The target was a protein from Bacillota annotated as containing an RNA polymerase sigma-70 region 4 domain, and the sequence used may be only one domain of it.

Target sequence: MDTKRAIQILSALADGVDPYTGEVLPSDGPFQEAETVRALFLAIKGLENPDIKEKKLKDKPNNAGKPWSKEEDDDLARGFDAGVTVRELSEKHGRTRGAIQTRLIRIGKIKV

The starting design was a 63-residue minibinder with two helices: SNDDDDDDVFLRLIARYLKRPIKRNKALYREMKKKGDPYAKHLKIFIKALEDAKAIIEEKIAN

Computed backbone of the complex, before any changes:
């Protein structure tokens, strides 16, 4: 299975198109729900960024793989609660976006 | 290192973001079909597409 196919399917839905036939879906249907649109956008964006994954392999952040102290956890939590994005937290903490997401889950800031 | 494990957790998060829209749209589909709403057939396609994308993502996690 190839994530490019998942991106194609999700992108077609975001464009209001049947991903199997190319038929245009009704513009006034339930496809415009904010929760659904947000989920599509997040999934597409997460899957489209192979450069982030490749950059992570080639250009490791300073703190990648280091254990998390209580002090760093508290700082992460404060930043997240203040609305700092995962991308900005990744840069601030010197850790991959995946590491930031995983830690936010572990300290209870993101439900899974 | 955490890099491969972190990617798997991120993919799981994406798949979970798709779970609630799927559930909600399935409930809506049942009501629309009961009322004979002409958009029911399009919503069925939308749901299938979300499920197919989610399955692809989940297969990636499992290898």
């Amino acid at each position: 299975m190839d994530t490019k196919r998942a991106i194609q399917i999700l992108s077609a839905l975001a464009d209001g198109v049947d991903p199997y036939t190319g038929e245009v879906l009704p513009s006034d249907g339930p496809f415009q729900e904010a929760e659904t649109v947000r989920a599509l956008f997040l999934a597409i964006k997460g899957l489209e960024n192979p450069d982030i994954k490749e950059k992570k392999l080639k250009d490791k952040p300073n703190n990648a793989g280091k254990p998390w102290s209580k002090e760093e956890d508290d700082d992460l939590a404060r930043g997240f609660d203040a609305g700092v994005t995962v991308r900005e937290l990744s840069e601030k903490h010197g850790r991959t976006r995946g590491a930031i997401q995983t830690r936010l889950i572990r300290i209870g800031k993101i439900k899974v | 290192s955490n890099d491969d494990d972190d990617d798997d957790v991120f993919l799981r998060l994406i798949a979970r973001y798709l779970k609630r829209p799927i559930k909600r749209n399935k409930a809506l589909y049942r009501e629309m079909k009961k009322k004979g709403d002409p958009y029911a057939k399009h919503l069925k396609i939308f749901i299938k597409a979300l499920e197919d994308a989610k399955a692809i993502i989940e297969e990636k996690i499992a290898n």

The site spanned the target's N-terminal helices, the loop from Asp18 to Glu33 and a helix near the C-terminus. Every structure here was computed, and every effect on binding is a prediction rather than a measurement. Each round altered the reference, meaning the best design so far. Swapped residues belong to the binder, and the partners they touch belong to the target.

The first swap, Arg24Gln, replaced a first-helix arginine that formed a salt bridge with target Glu33. The variant ranked worse and was set aside. It could not be placed on the target with confidence, perhaps because neutral glutamine cannot supply the charge pairing that this acidic patch invites.

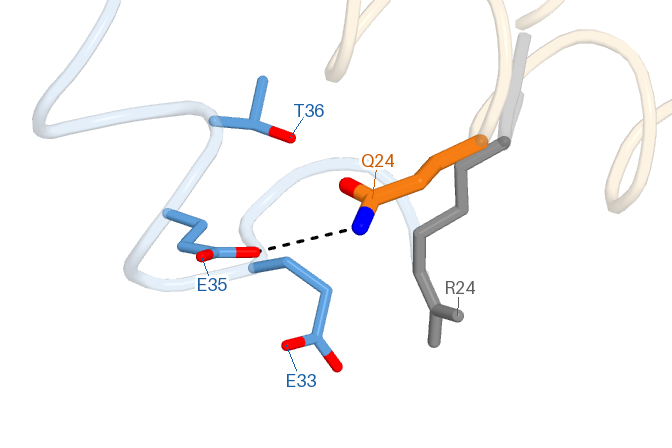
Arg24Gln near target Glu33, Glu35 and Thr36, with the old side chain gray, the new one orange and target residues blue. In every panel, a dashed line is a polar contact in that particular model; only those that persist from model to model count as bonds in the text.

Val9Leu lengthened a first-helix side chain that rested against target Thr102. This brought a predicted gain, and the variant became the reference. Leucine kept that contact, while binder Asp3 reached target Ala64, binder Tyr17 reached Val112, and binder Asp7 lost its salt bridge to Lys56. The larger side chain may have seated the helix better, and leucine also favors helices more than valine does.

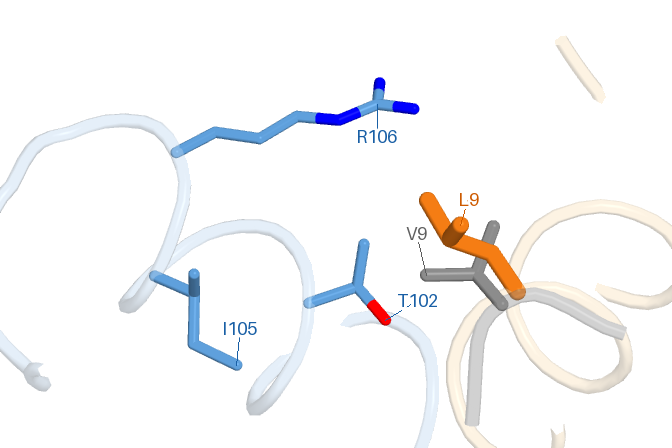
Val9Leu beside target Thr102, Ile105 and Arg106.

Asp7Arg reversed the charge of a residue that now hydrogen-bonded to target Thr96. The result was a predicted loss. Arginine found no stable partner, and binder Asp3, Asp6 and Leu9 lost packing contacts, suggesting that in this pose the aspartate helped hold the start of the helix down.

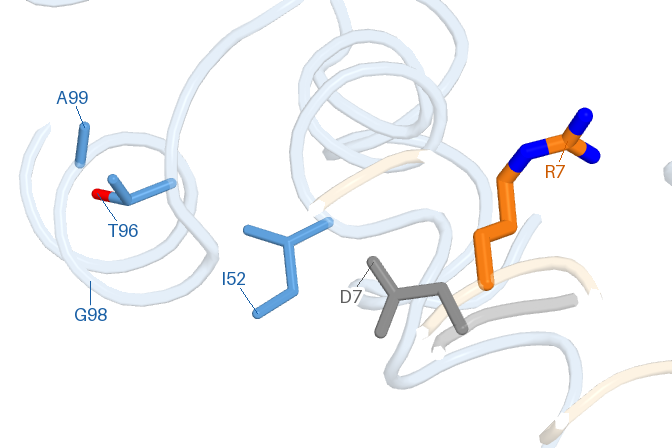
Asp7Arg with target Ile52, Thr96, Gly98 and Ala99.

In Leu13Ile/His42Lys, the leucine had only grazed target Ile105 and Val112, whereas the second-helix histidine had packed against Leu25, Pro26 and Phe31. The ranking hardly moved, so the reference stood. Isoleucine made no lasting contact, and lysine paired with Glu23 while keeping Pro26 and Phe31. Losses elsewhere, including binder Tyr39's hydrogen bond to Asp28, may have offset the new salt bridge.

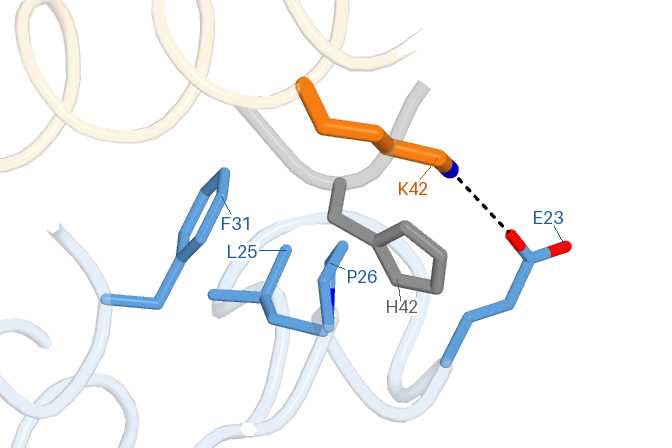
His42Lys with target Glu23, Leu25, Pro26 and Phe31.

Asp6Ala/Ile56Leu/Lys60Met altered both ends of the binder. Asp6 had touched target Ala99 and made a backbone hydrogen bond with Thr102, Ile56 had lain against Arg5 and Ala6, and Lys60 against Thr3. The combination ranked better and was carried forward. The pose shifted: the new alanine had no steady partner, Leu56 met Leu47, and Met60 formed a backbone hydrogen bond with Lys56. Binder Asp5 and Asp8 gained salt bridges to Arg97 and Lys56, respectively. The new seating may explain the gain, but no single swap could be credited.

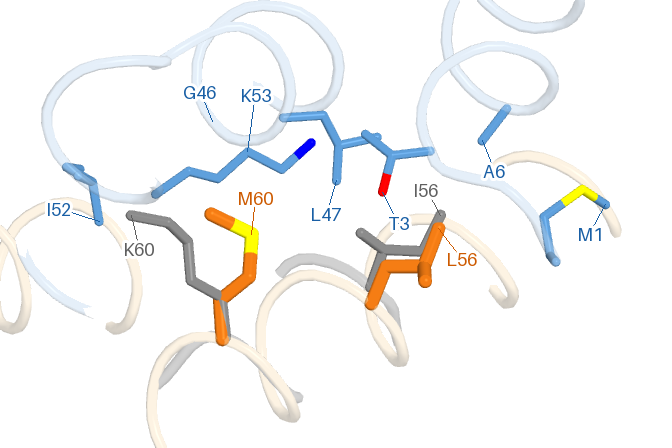
Ile56Leu and Lys60Met near target Thr3, Ala6, Leu47 and Ile52, with the old binder laid onto the new pose.

Asn2Asp/Leu11Tyr changed an asparagine that brushed target Arg97 and a leucine packed against Gly46 and Ile52. A large predicted loss followed. The binder moved again, with Tyr11 on Leu47 and Asp2 skimming Gly65 to Pro67, and the salt bridges of binder Asp5 and Asp8 disappeared. Tyrosine may have been too bulky for the leucine's place, although the added charge could also have contributed.

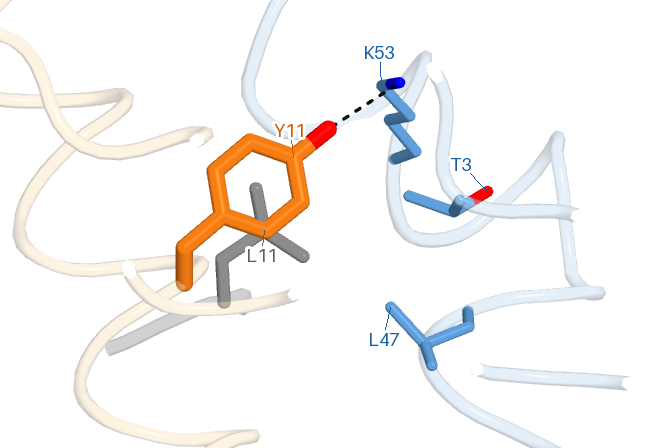
Leu11Tyr near target Thr3, Leu47 and Lys53, with the old binder laid onto the new pose.

Arg16Tyr/Phe46Arg replaced an arginine in faint contact with target Val112 and a second-helix phenylalanine set among Leu13, Leu25, Phe31, Thr36 and Leu40. This variant ranked far worse, and no reliable pose emerged. Burying a charge in that largely hydrophobic pocket was the likelier cause, though the swaps were not tested apart.

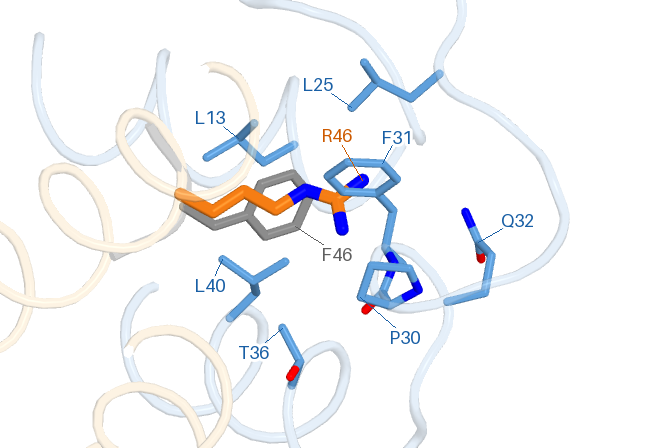
Phe46Arg among target Leu13, Leu25, Phe31, Thr36 and Leu40, with the variant laid onto the earlier design's pose.

Arg12Phe/Phe46Leu changed the same pocket residue, along with an arginine hydrogen-bonded to target Thr102 and the backbone of Gly98. The pair ranked better and became the reference. Phe12 packed against Ile105, Leu46 retained Leu13, Thr36 and Leu40, and binder Leu43 gained Pro30. The benefit could have come from the new nonpolar contact at position 12, an easier fit in the pocket, or both.

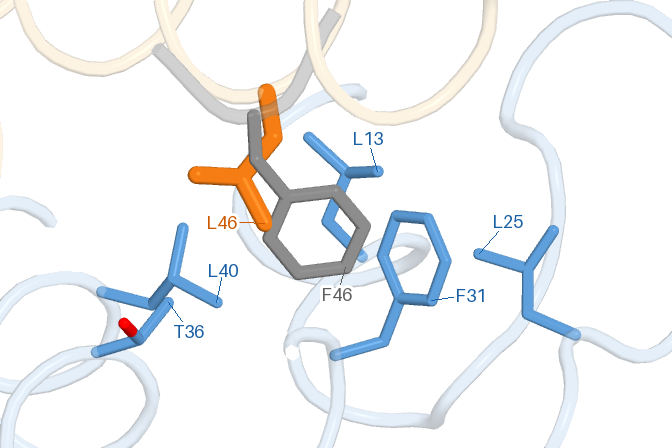
Phe46Leu among target Leu13, Leu25, Phe31, Thr36 and Leu40.

Asp7Arg/Pro21Thr/Leu28Tyr lay along the first helix, where Asp7 now touched target Ile52, Pro21 touched Glu35 and Ala39, and Leu28 touched Pro30. The predicted effect was negligible, and the swaps were not kept. Arg7 barely reached Asn49, while Thr21 and Tyr28 hydrogen-bonded to Glu35 and Glu33, respectively. Such bonds may gain little when they replace bonds to water.

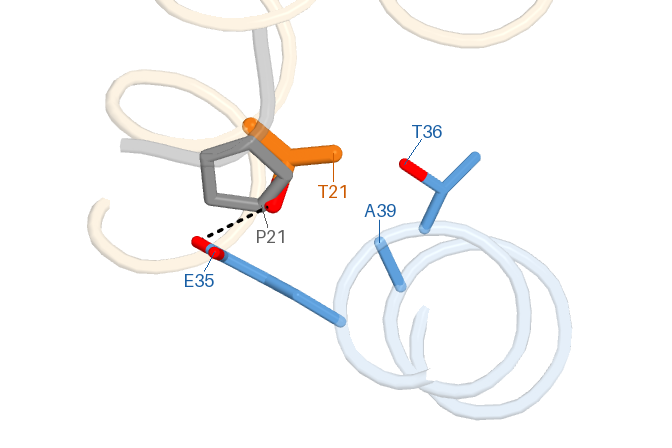
Pro21Thr with target Glu35, Thr36 and Ala39.

Ala49Tyr enlarged a second-helix residue that lightly touched target Ile9, Leu10 and Leu13. The predicted loss was large. Tyrosine packed on Ile9, but the pose shifted, parting binder Phe12 from Ile105 and binder Ile45 from Pro19. The alanine's sparse contacts apparently did not mean there was room for a ring.

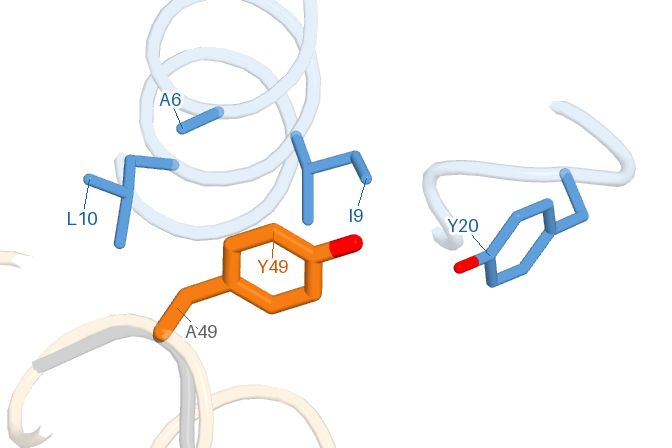
Ala49Tyr near target Ala6, Ile9, Leu10 and Tyr20, with the old binder laid onto the new pose.

Phe12Tyr/Tyr39Phe/Leu46Phe involved the residues lying on target Ile105, on Pro26 and Phe31, and in the Leu13 pocket, respectively. It ranked far worse, leaving no trustworthy pose to inspect. Since earlier references had accommodated Phe46, the hydroxyl added at position 12 or removed at 39 may have mattered, but the cause remained unresolved.

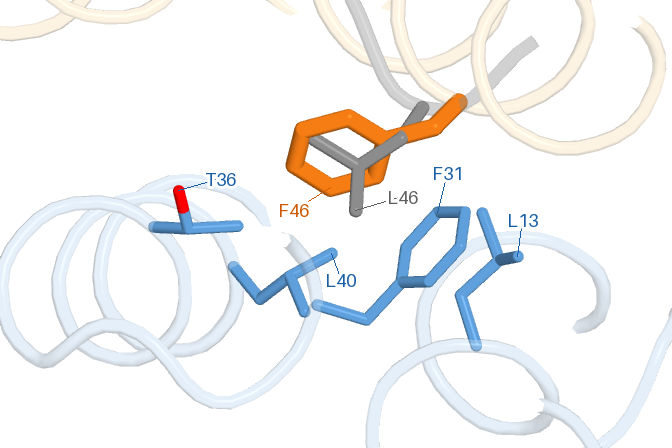
Leu46Phe with target Leu13, Phe31, Thr36 and Leu40.

Asp7Arg/His42Asn replaced the aspartate on target Ile52 and a histidine that hydrogen-bonded to Asp18 and Glu23 while packing on Asp18, Leu25 and Phe31. The variant ranked level with the reference, which was retained. Arg7 lay against Asn49, and asparagine preserved the Asp18 bond and the Leu25 and Phe31 contacts, probably enough to stand in for histidine.

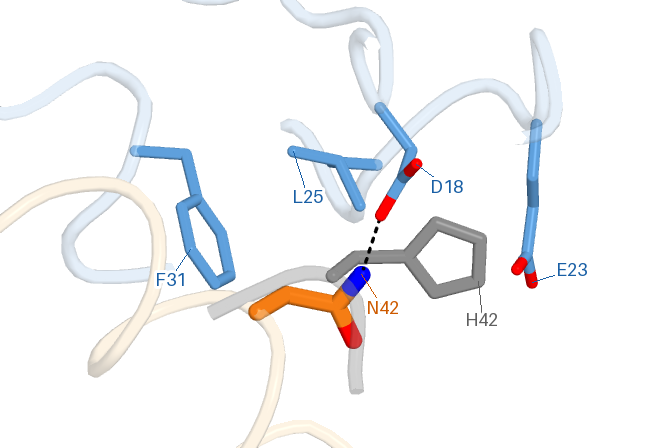
His42Asn with target Asp18, Glu23, Leu25 and Phe31.

Leu56Ile restored the original residue where leucine packed against target Met1 and Leu47. No appreciable change was predicted, and leucine stayed. Isoleucine kept both partners, although binder Ile57 lost Leu47. Either isomer seemed adequate, so Ile56Leu was unlikely to have driven the earlier gain alone.

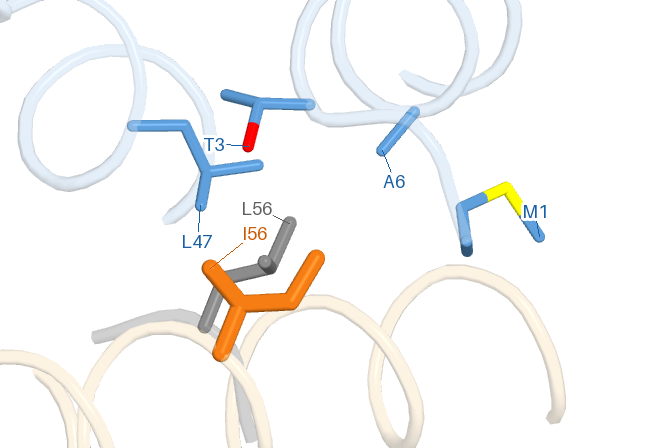
Leu56Ile with target Met1, Thr3, Ala6 and Leu47.

Leu28Tyr was next made by itself, at the residue resting on target Pro30. It ranked about the same and was not adopted. Tyrosine kept Pro30 and again bonded to Glu33, but binder Asp7 lost Ile52 and binder Leu46 lost Leu40, possibly cancelling any benefit.

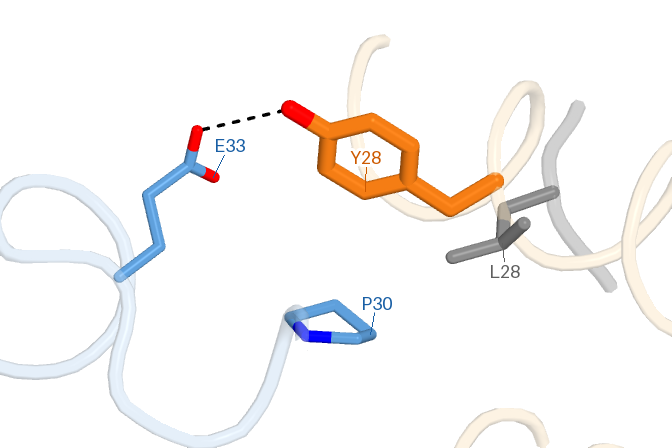
Leu28Tyr with target Pro30 and Glu33.

In Phe12Trp/Leu18Ala/Glu59Asp, the phenylalanine had packed on target Ile105 and the leucine on Ala39 and Ala43, while the glutamate had no regular partner. The round produced a large predicted loss. Tryptophan lay on Gly98 instead, and neither Ala18 nor Asp59 held a contact. Giving up the nonpolar packing at positions 12 and 18 was a plausible cause, with their shares unknown.

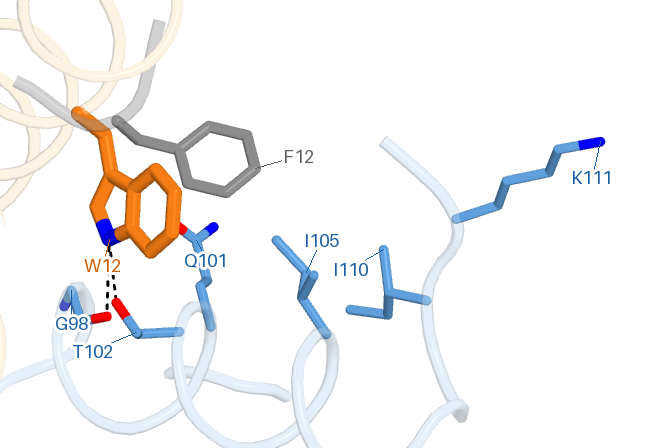
Phe12Trp near target Gly98, Gln101, Thr102 and Ile105.

Asp7Arg/Pro21Thr revisited the aspartate on target Ile52 and the proline on Glu35 and Ala39. The ranking was essentially unchanged, as was the reference. Arg7 met Asn49, and both Thr21 and binder Tyr17 hydrogen-bonded to Glu35. Arginine at position 7 again seemed tolerable, perhaps because the aspartate no longer had a Thr96 bond to lose.

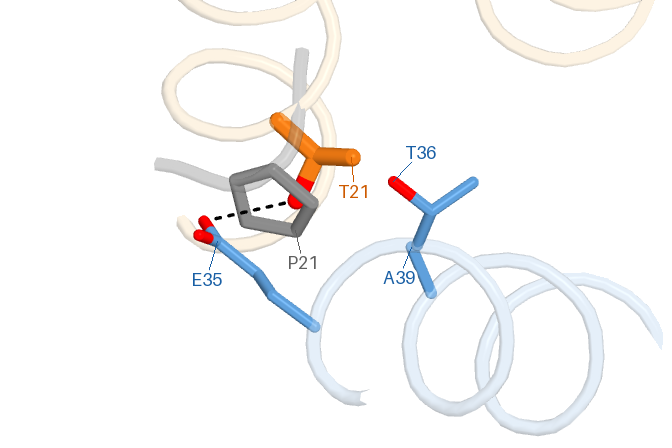
Pro21Thr beside target Glu35, Thr36 and Ala39.

Arg16Asn/Met32Tyr/Tyr39Ile changed residues that grazed target Val112 and Pro30, respectively, and the tyrosine on Pro26 and Phe31. Neither gain nor loss was predicted, so none was kept. Asn16 had no steady partner, Tyr32 packed on Pro30, and Ile39 covered Pro26, Pro30 and Phe31. This extra packing may have been balanced by losses that included binder Arg24's salt bridge to Glu35.

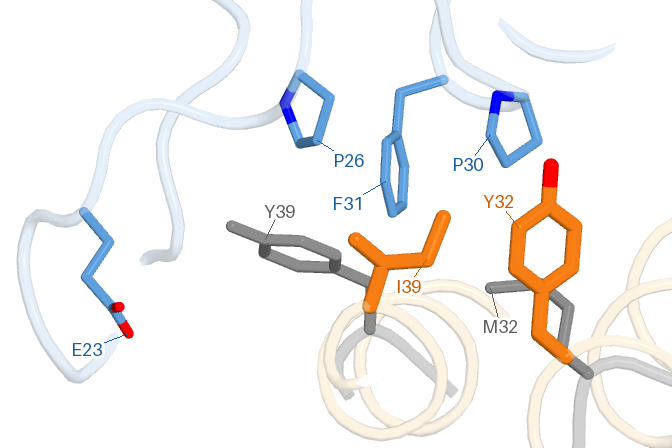
Tyr39Ile and Met32Tyr with target Glu23, Pro26, Pro30 and Phe31.

Ser1Glu added a charge at the binder's N-terminus, where serine had no consistent contact. The variant ranked worse and was dropped. Glutamate had no steady partner either, and the contacts did not explain the loss.

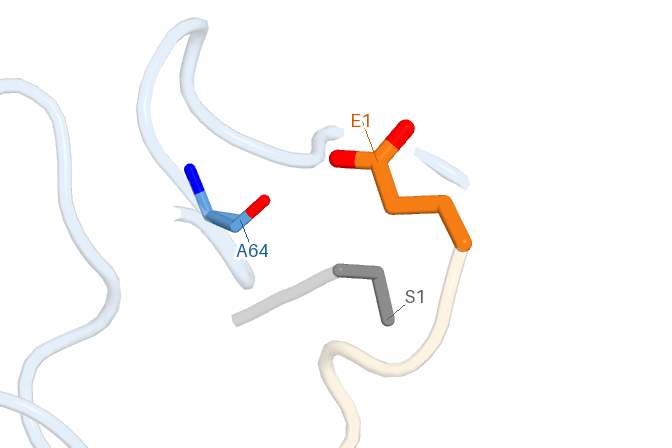
Ser1Glu near target Ala64, with the old binder laid onto the new pose.

Pro21Thr alone replaced the proline against target Glu35 and Ala39. It ranked alongside the reference without displacing it. Threonine hydrogen-bonded to Glu35 and packed on Thr36 and Ala39, while binder Leu46 lost Leu40. As in the combinations, the position appeared to accept threonine without profiting from it.

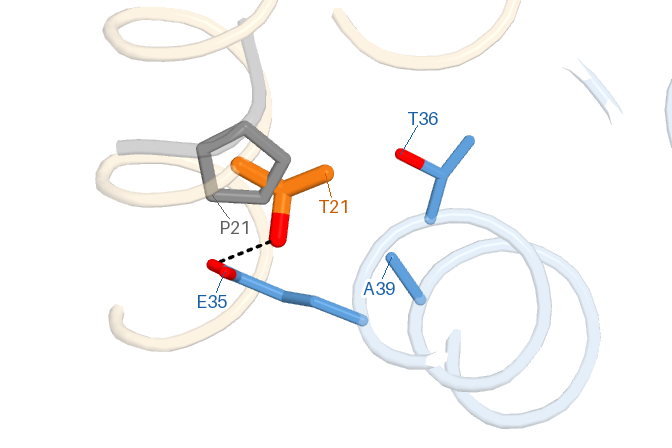
Pro21Thr with neighboring target residues Glu35, Thr36 and Ala39.

The best design overall therefore carried Asp6Ala/Val9Leu/Arg12Phe/Phe46Leu/Ile56Leu/Lys60Met. It ranked far better than the start, and its interface was predicted with confidence.

Final sequence: SNDDDADDLFLFLIARYLKRPIKRNKALYREMKKKGDPYAKHLKILIKALEDAKALIEEMIAN

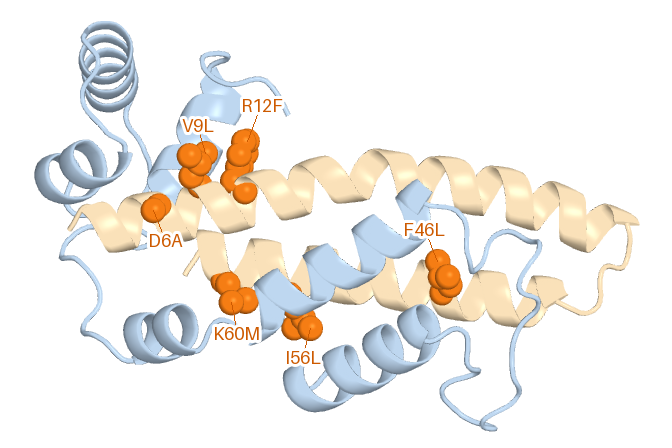
The final complex, with the target pale blue, the binder pale orange and side chains that differ from the start as orange spheres.

Taken together, the predictions favored a closely fitted nonpolar face with charged partners at its edge. The best design placed Leu46 in the pocket formed by target Leu13, Thr36 and Leu40, and kept binder position 49 small. On the first helix it set Leu11 against target Gly46 and Ile52, Phe12 against Ile105, and Leu18 against Ala39 and Ala43, although these were only changed in combinations. Binder Arg24 supplied a positive charge for target Glu33 and Glu35, and leucine was preferred to valine at binder position 9. There was more latitude at binder positions 21 and 28, at 39 and 42 beside the target's loop, and at 56, where either leucine or isoleucine served.

The predictions argued against tyrosine at binder position 49, glutamine at 24 and glutamate at 1. Less directly, they disfavored a charge at 46, larger rings at 11 or 12, and trimming Leu18. Extra hydrogen bonds to the target's Glu33 and Glu35 brought no predicted gain by themselves.